# A helical minibinder against a bacterial DUF429 domain-containing protein

Target sequence: MRLGIADHFGWAVAVTASAQHRVVDRRRLELIEPGLPAAPIHYEGSRLDAAATATLVAKVRASVVRAASAAFDELAHALPGPVVSIHLRSWPMDFPADIAVQRRAPYESRADAIMYRHVLAELAHGRGWQVHFYEAKDVESQAAGLLAGRADEILRGPRAALGPPWTKDHRVALAATIVGG

Starting binder, 64 residues: SRKQRVYRLLWDMFFAAYNAYHEVELELDFLGGSDEEMEELERAYKRIASALGRLSKRVRAAPD

Here is the predicted structure of the unmutated complex.
């Protein structure tokens, strides 16, 4: 099974597909425990000094590890077969690790999303899942190119076959499993 | 400062628009929203996000 992720701040759309690009599962994942800020680096961190921001981020990241770990376990147990790969939105390899740097321009607008993706990649790697990365702006057209005349059937057809919800996030997540491979 | 206050307001607008768009997109699709309605919503959101991004860049570059 191939797991595609379209992440947001504290939650994600997850689509699991077979090697034949059939949708096997779709769900919302909760990536953070209730009562914590979903964007601690940019939104909350803009109100705090660097040390307080780092403390908050460590607390939030630990919560993300717990929530995402539980979400992956629940998802994997619901599937008819093992997850072999996860497909995540990419981030720059040289993105700074220091919270004091991340909270300032030009990094602050991307830092919270990258925190979630970093945790998801670590948790997936620990489960033996192959980790693939995709560019969200390109992935649907790349998948359509690979699918040729089947693109509408595969990427848009699930709405008619399975019913709503089947949104752009679902198409992006499915496309990620196709492009990655 | 004025610069910091304006930057924060622009970020507040962006974050609210981002969350509303993605949450509403799921709920409207569940309630049977049409492809045309969803595409129009996406275009409107992208225009707002683009404008906020340009203004944020201008504010960041401005002198204190």

The target site runs from His42, Tyr43 and Arg47, past His8, Phe9 and Trp11, to Arg159 and the Pro164–Thr167 loop. The binder's first helix lies along this stretch, while its second reaches target Ala105, Glu108 and Lys168. All structures and outcomes here are computed, with no binding measurements behind them.

Every substitution is in the binder, and each variant is built on and compared with the best design so far.

## Aspartate 29 to glutamine, arginine 60 to valine

The pair is predicted to be neutral, so the starting design stays. Gln29 loses the salt bridge to target Arg159 but keeps the hydrogen bond to the target's Trp166 backbone. Val60 gives up the salt bridge to target Glu108. Neither charge pair appears essential.

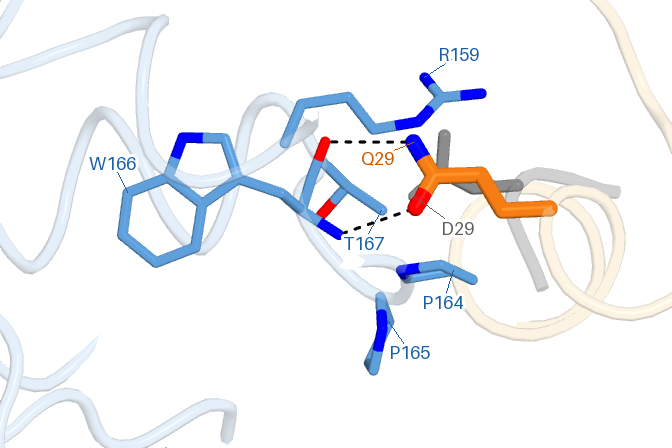
Aspartate 29 to glutamine near target Arg159 and Trp166, with the old side chain gray, the new one orange and target residues blue. Only one of the repeated predictions is pictured each time, with dashes for its possible hydrogen bonds; the text follows the consensus of the predictions, so the two can differ.

## Tyrosine 18 to glutamate, glutamate 36 to arginine, glutamate 42 to aspartate

Computed binding goes down, and no reliable pose emerges. Binder Tyr18 had hydrogen-bonded to target His8 and lain against Phe9, binder Glu42 had touched target Lys168, and position 36 had no stable partner. Losing the aromatic ring is a plausible cause.

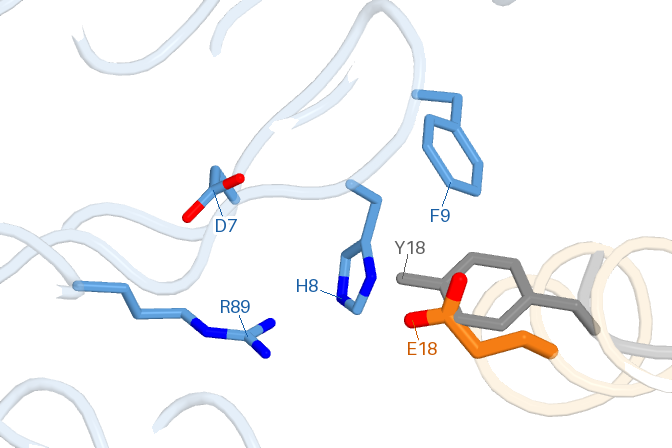
Tyrosine 18 to glutamate near target His8 and Phe9.

## Phenylalanine 30 to tyrosine, arginine 60 to histidine

Computed binding is essentially unchanged, and neither substitution is kept. Tyr30 rests on target Pro165 as phenylalanine did. His60 only grazes target Ala105 and loses the Glu108 salt bridge, which again looks dispensable.

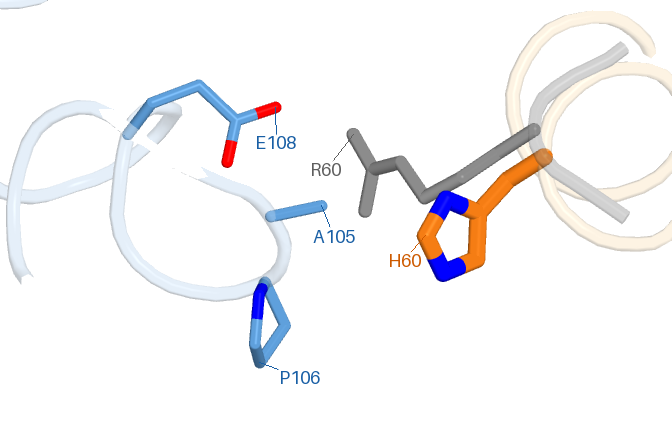
Arginine 60 to histidine near target Ala105 and Glu108.

## Glutamate 25 to phenylalanine, phenylalanine 30 to tyrosine

This variant is predicted to bind more weakly and cannot be placed with confidence. Glu25 had rested against target Thr167, close to the like-charged Asp169. Since Tyr30 was just tolerated, the likelier problem is a bulky ring at this polar spot.

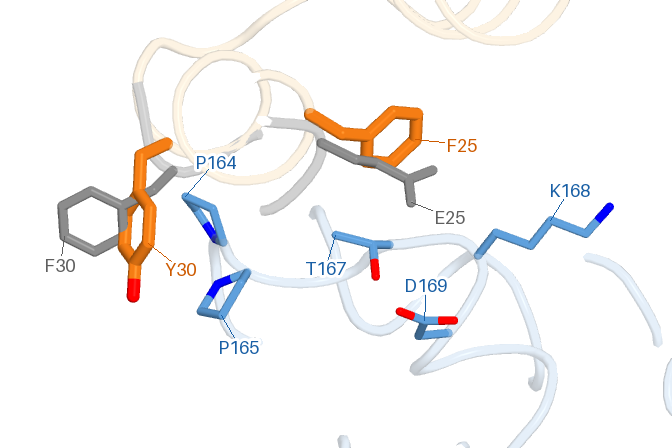
Glutamate 25 to phenylalanine and phenylalanine 30 to tyrosine near target Pro165, Thr167 and Asp169.

## Histidine 22 to arginine, glutamate 23 to methionine, arginine 60 to histidine

The combination is far inferior by the score, with no dependable pose. Binder His22 had sat against target His8 and Trp11, while Glu23 had touched that tryptophan and paired with target Arg28. His60 was tolerated earlier, so suspicion falls on losing the ring at 22, the acid at 23, or both.

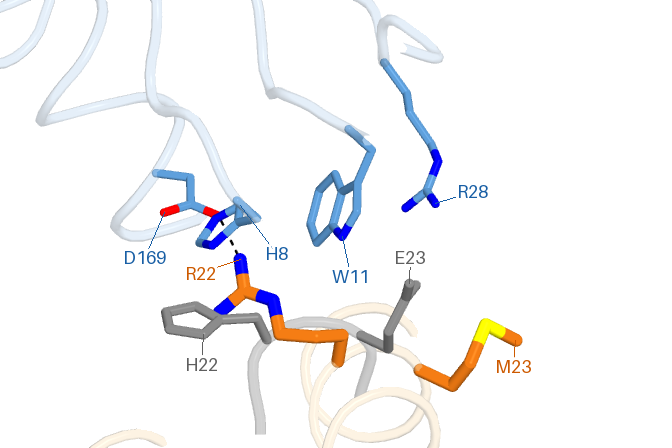
Histidine 22 to arginine and glutamate 23 to methionine near target His8, Trp11 and Arg28.

## Tryptophan 11 to leucine, leucine 26 to glutamine

This variant is predicted to bind much more tightly and becomes the best design so far. Binder Leu11 covers target His42 and Tyr43 as tryptophan did, with less bulk. Gln26 still touches target Trp11 but trades contact with Pro165 for hydrogen bonds to Thr167 and Asp169, polar partners that a leucine side chain cannot satisfy. Either substitution, or both, could supply the gain.

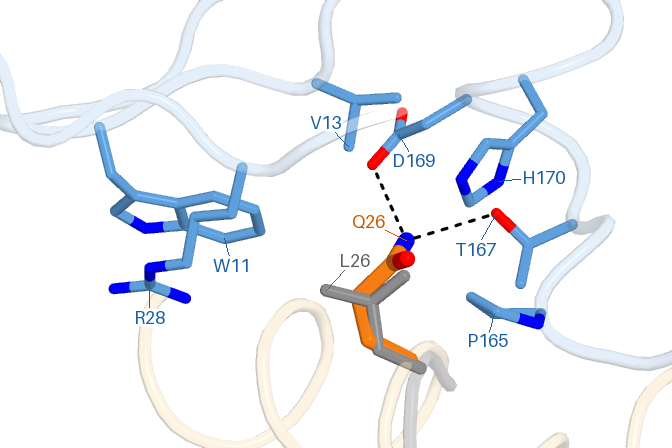
Leucine 26 to glutamine near target Trp11, Thr167 and Asp169.

## Leucine 11 to proline, aspartate 29 to phenylalanine

Computed binding falls sharply, and the pose becomes uncertain. Proline probably disrupts the binder helix where it meets target His42 and Tyr43. Phenylalanine, for its part, cannot reproduce aspartate's polar bonds to target Arg159 and the Trp166 backbone.

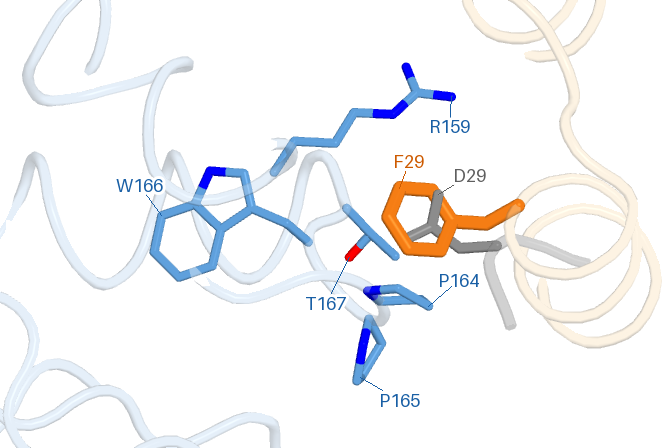
Aspartate 29 to phenylalanine near target Arg159 and Trp166.

## Phenylalanine 15 to histidine, glutamate 25 to leucine, arginine 60 to lysine

Together these are predicted to be deleterious. Phe15 had nestled among target Phe9, Ala39, His42 and Tyr43, whereas the more polar histidine reaches only Phe9 and Tyr43. Leu25 scarcely meets target Thr167, and Lys60 keeps the Glu108 salt bridge. Binder Glu23 also loses its partners, and new salt bridges to target Arg156 do not make up the difference.

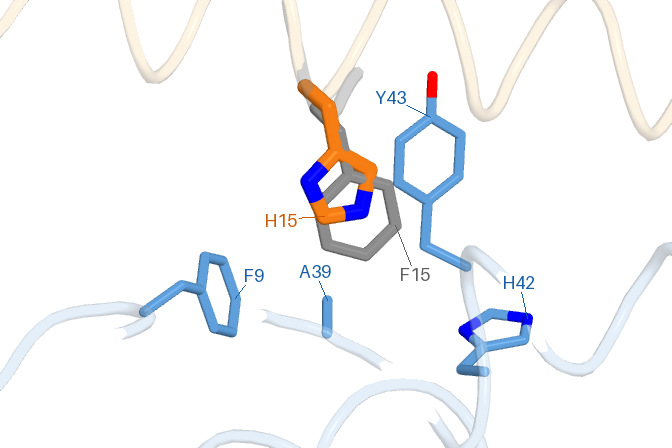
Phenylalanine 15 to histidine near target Phe9, Ala39, His42 and Tyr43.

## Aspartate 12 to serine, phenylalanine 15 to leucine, asparagine 19 to aspartate

The model predicts much weaker binding. Ser12 loses aspartate's hydrogen bond to target Tyr43, and binder Leu11 slips off that ring too. Leu15 keeps phenylalanine's neighbors, and position 19 still only brushes target Phe9. A looser hold on Tyr43 may explain the drop, though no substitution is isolated.

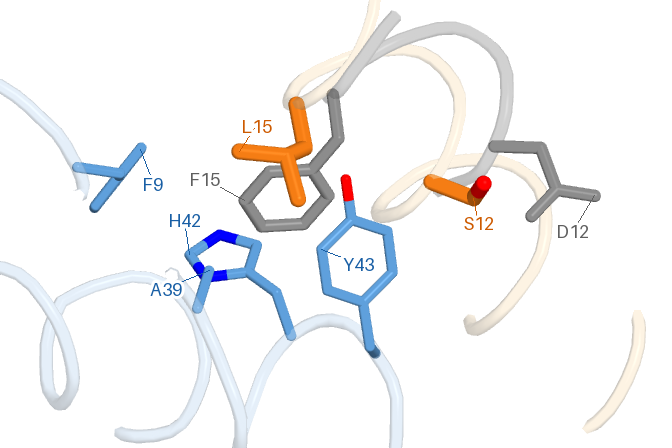
Phenylalanine 15 to leucine and aspartate 12 to serine near target Phe9, His42 and Tyr43.

## Arginine 8 to tryptophan, arginine 60 to lysine

The predicted effect is neutral, and the pair is not carried forward. Binder Trp8 removes a positive charge beside target Arg47 and hydrogen-bonds to the target's Ser46 backbone, while Lys60 preserves the Glu108 salt bridge. These favorable-looking contacts bring no net gain.

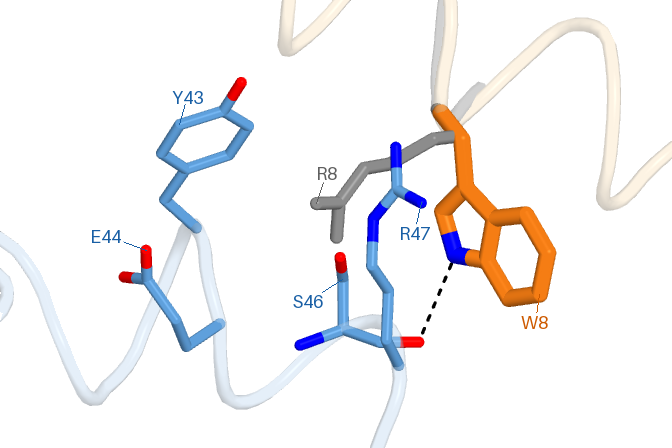
Arginine 8 to tryptophan near target Ser46 and Arg47.

## Glutamate 23 to aspartate, phenylalanine 30 to glutamate, arginine 60 to leucine

Computed binding goes down steeply. The shorter Asp23 no longer reaches target Trp11 or Arg28, Glu30 only skims target Pro164 and Pro165, and Leu60 touches target Ala105 without the Glu108 salt bridge. The binder also shifts, losing hydrogen bonds to target His42 and Tyr43, so the cost may extend beyond the substituted positions.

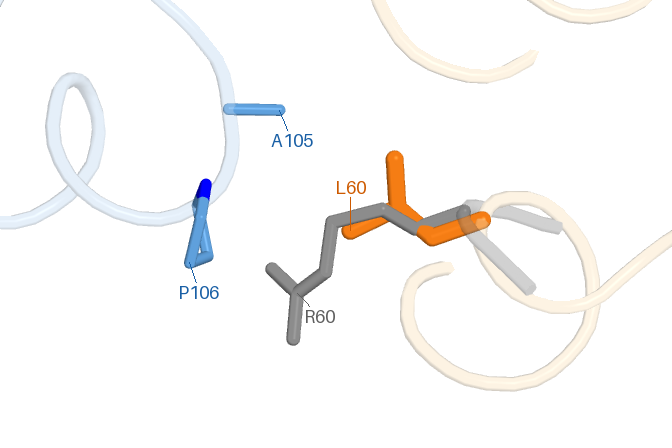
Arginine 60 to leucine near target Ala105 and Pro106, with the old binder overlaid on the new pose.

## Leucine 11 to tryptophan, histidine 22 to phenylalanine, phenylalanine 30 to tyrosine

By the score, this variant is far inferior. The restored binder Trp11 touches target His42 but not Tyr43. Phe22 keeps histidine's contacts with target His8 and Trp11, and Tyr30 stays on target Pro165. The result fits a preference for leucine at 11, although Phe22 may share the cost.

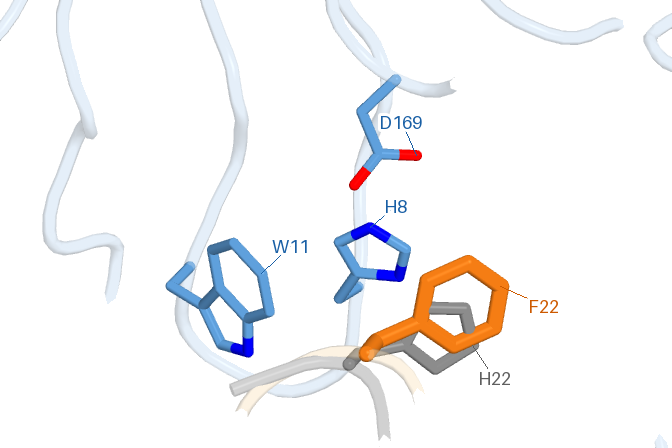
Histidine 22 to phenylalanine near target His8, Trp11 and Asp169.

## Tyrosine 18 to aspartate, asparagine 19 to glutamine, glutamate 42 to asparagine

These substitutions are predicted to be strongly deleterious. Asp18 loses target His8 and nearly loses Phe9, and binder Asn42 gives up a salt bridge to target Lys168. Gln19 gains a hydrogen bond to target Tyr43, but binder Asp12 loses its own. Both acids tried at 18 accompany declines, each time alongside a change at binder position 42.

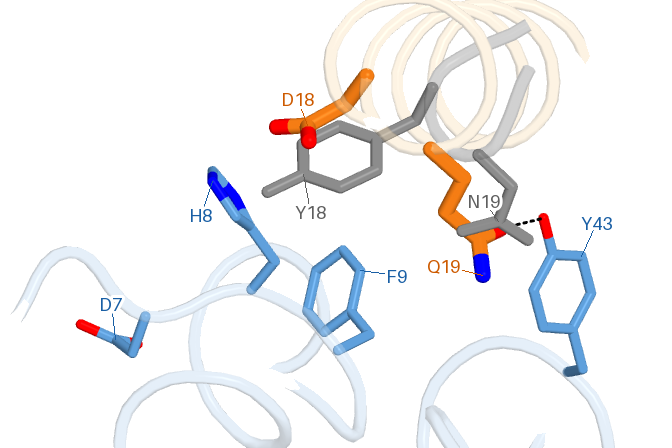
Tyrosine 18 to aspartate and asparagine 19 to glutamine near target His8, Phe9 and Tyr43.

## Arginine 8 to asparagine, phenylalanine 30 to glutamate

Computed binding holds level, and the best design so far stands. Asn8 replaces the like-charge pairing with hydrogen bonds to target Ser46 and, through its own backbone, Arg47. Glu30 remains against target Pro165. Its tolerance here suggests that Asp23 mattered more in the earlier variant containing both.

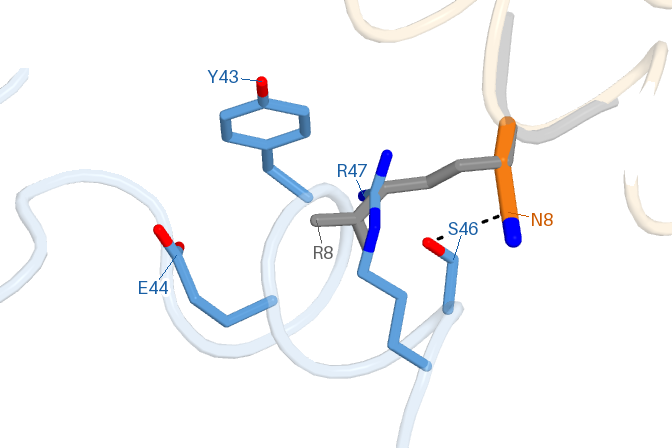
Arginine 8 to asparagine near target Ser46 and Arg47.

## Arginine 8 to asparagine, phenylalanine 14 to tryptophan, phenylalanine 30 to tyrosine

This variant is superior by the score, and all three substitutions are carried forward. Asn8 repeats its hydrogen bonds, and Tyr30 rests on target Pro165. Phe14 had no stable partner, but the larger Trp14 reaches target Phe9. Because Asn8 and Tyr30 each appeared in neutral variants, this aromatic contact is a reasonable explanation, though it is not tested alone.

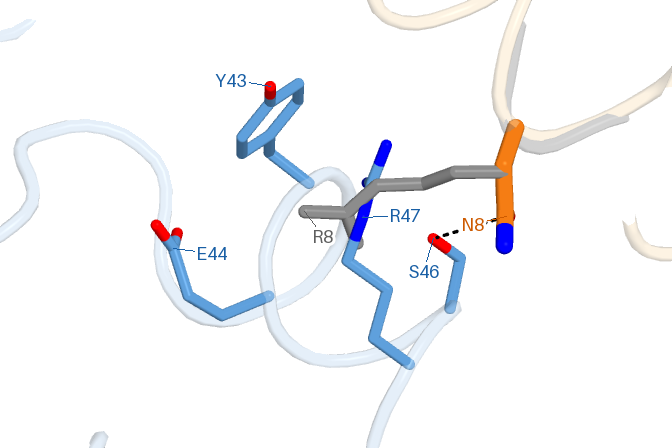
Arginine 8 to asparagine near target Tyr43, Ser46 and Arg47.

## Glutamate 23 to lysine, aspartate 29 to alanine, tyrosine 30 to tryptophan

Predicted binding is far weaker. Lys23 brings a positive charge toward target Arg28 and loses both that residue and Trp11. Ala29 drops the bonds to target Arg159 and Trp166, while Trp30 stays on target Pro165. Binder Tyr18 and His22 also let go of target His8, suggesting that the middle of the helix is disturbed.

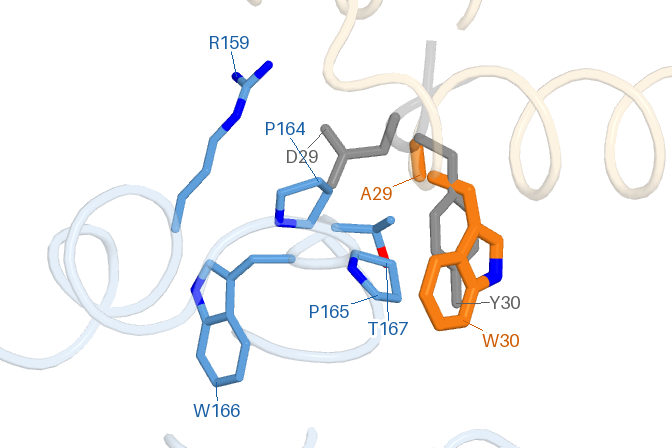
Aspartate 29 to alanine and tyrosine 30 to tryptophan near target Arg159, Pro165 and Trp166.

## Tyrosine 18 to arginine, glutamine 26 to leucine, aspartate 29 to glutamate

The combination is predicted to be neutral and is not kept. Arg18 preserves the hydrogen bond to target His8 and contact with Phe9. Leu26 returns to target Pro165, giving up the bonds to Thr167 and Asp169, while Glu29 keeps aspartate's bonds and touches more of the loop. Binder Glu23 loses its salt bridge to target Arg28. Either that bridge and Gln26 are dispensable, or the new contacts compensate.

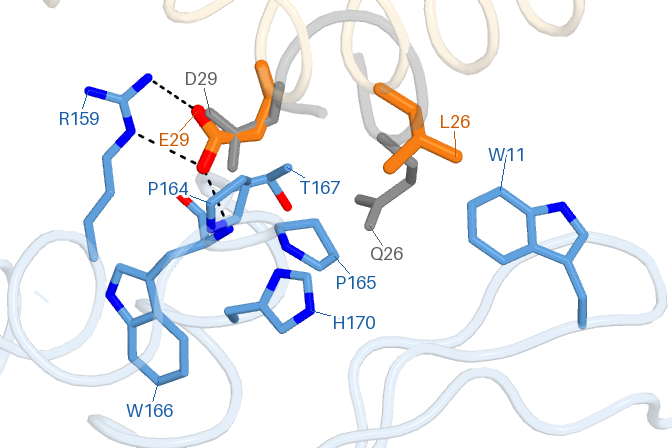
Aspartate 29 to glutamate and glutamine 26 to leucine near target Trp11, Arg159, Pro165 and Thr167.

## What the target wants from a binder

The best design overall carries Asn8, Leu11, Trp14, Gln26 and Tyr30. It is predicted to bind much more tightly than the starting design, with a confidently modelled interface.

Final sequence: SRKQRVYNLLLDMWFAAYNAYHEVEQELDYLGGSDEEMEELERAYKRIASALGRLSKRVRAAPD

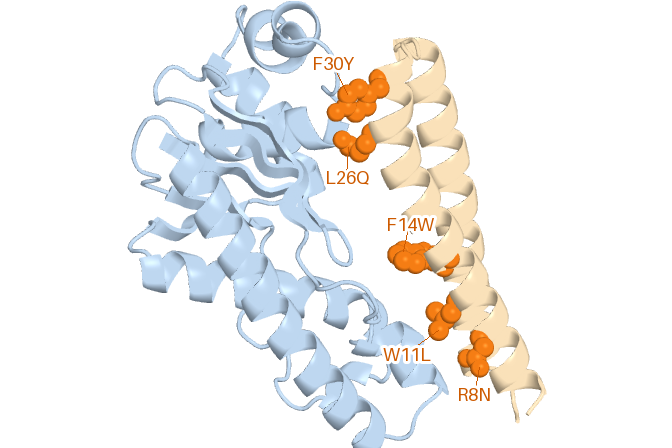
The final complex, with the target pale blue, the binder pale orange and side chains that differ from the start as orange spheres.

The predictions favor an unbroken first helix that covers target Phe9, His42 and Tyr43 with leucine at binder position 11, tryptophan at 14 and phenylalanine at 15, while Asp12 hydrogen-bonds to target Tyr43. Position 18 suits a long side chain that bonds to target His8, such as tyrosine or arginine. Binder His22 and Glu23 are worth keeping against target Trp11.

At the target loop, the predictions favor aspartate, glutamate or glutamine at binder position 29 to bond with the Trp166 backbone. Glutamine suits 26, although leucine can be accommodated. Positions 8, 30 and 60 accept varied side chains.

Substitutions to avoid are proline at 11, acids at 18, hydrophobic residues at 25, alanine or phenylalanine at 29, and a shortened, nonpolar or positive side chain at 23. Each occurs only in combination with others, so these cautions are inferences from the predicted trends.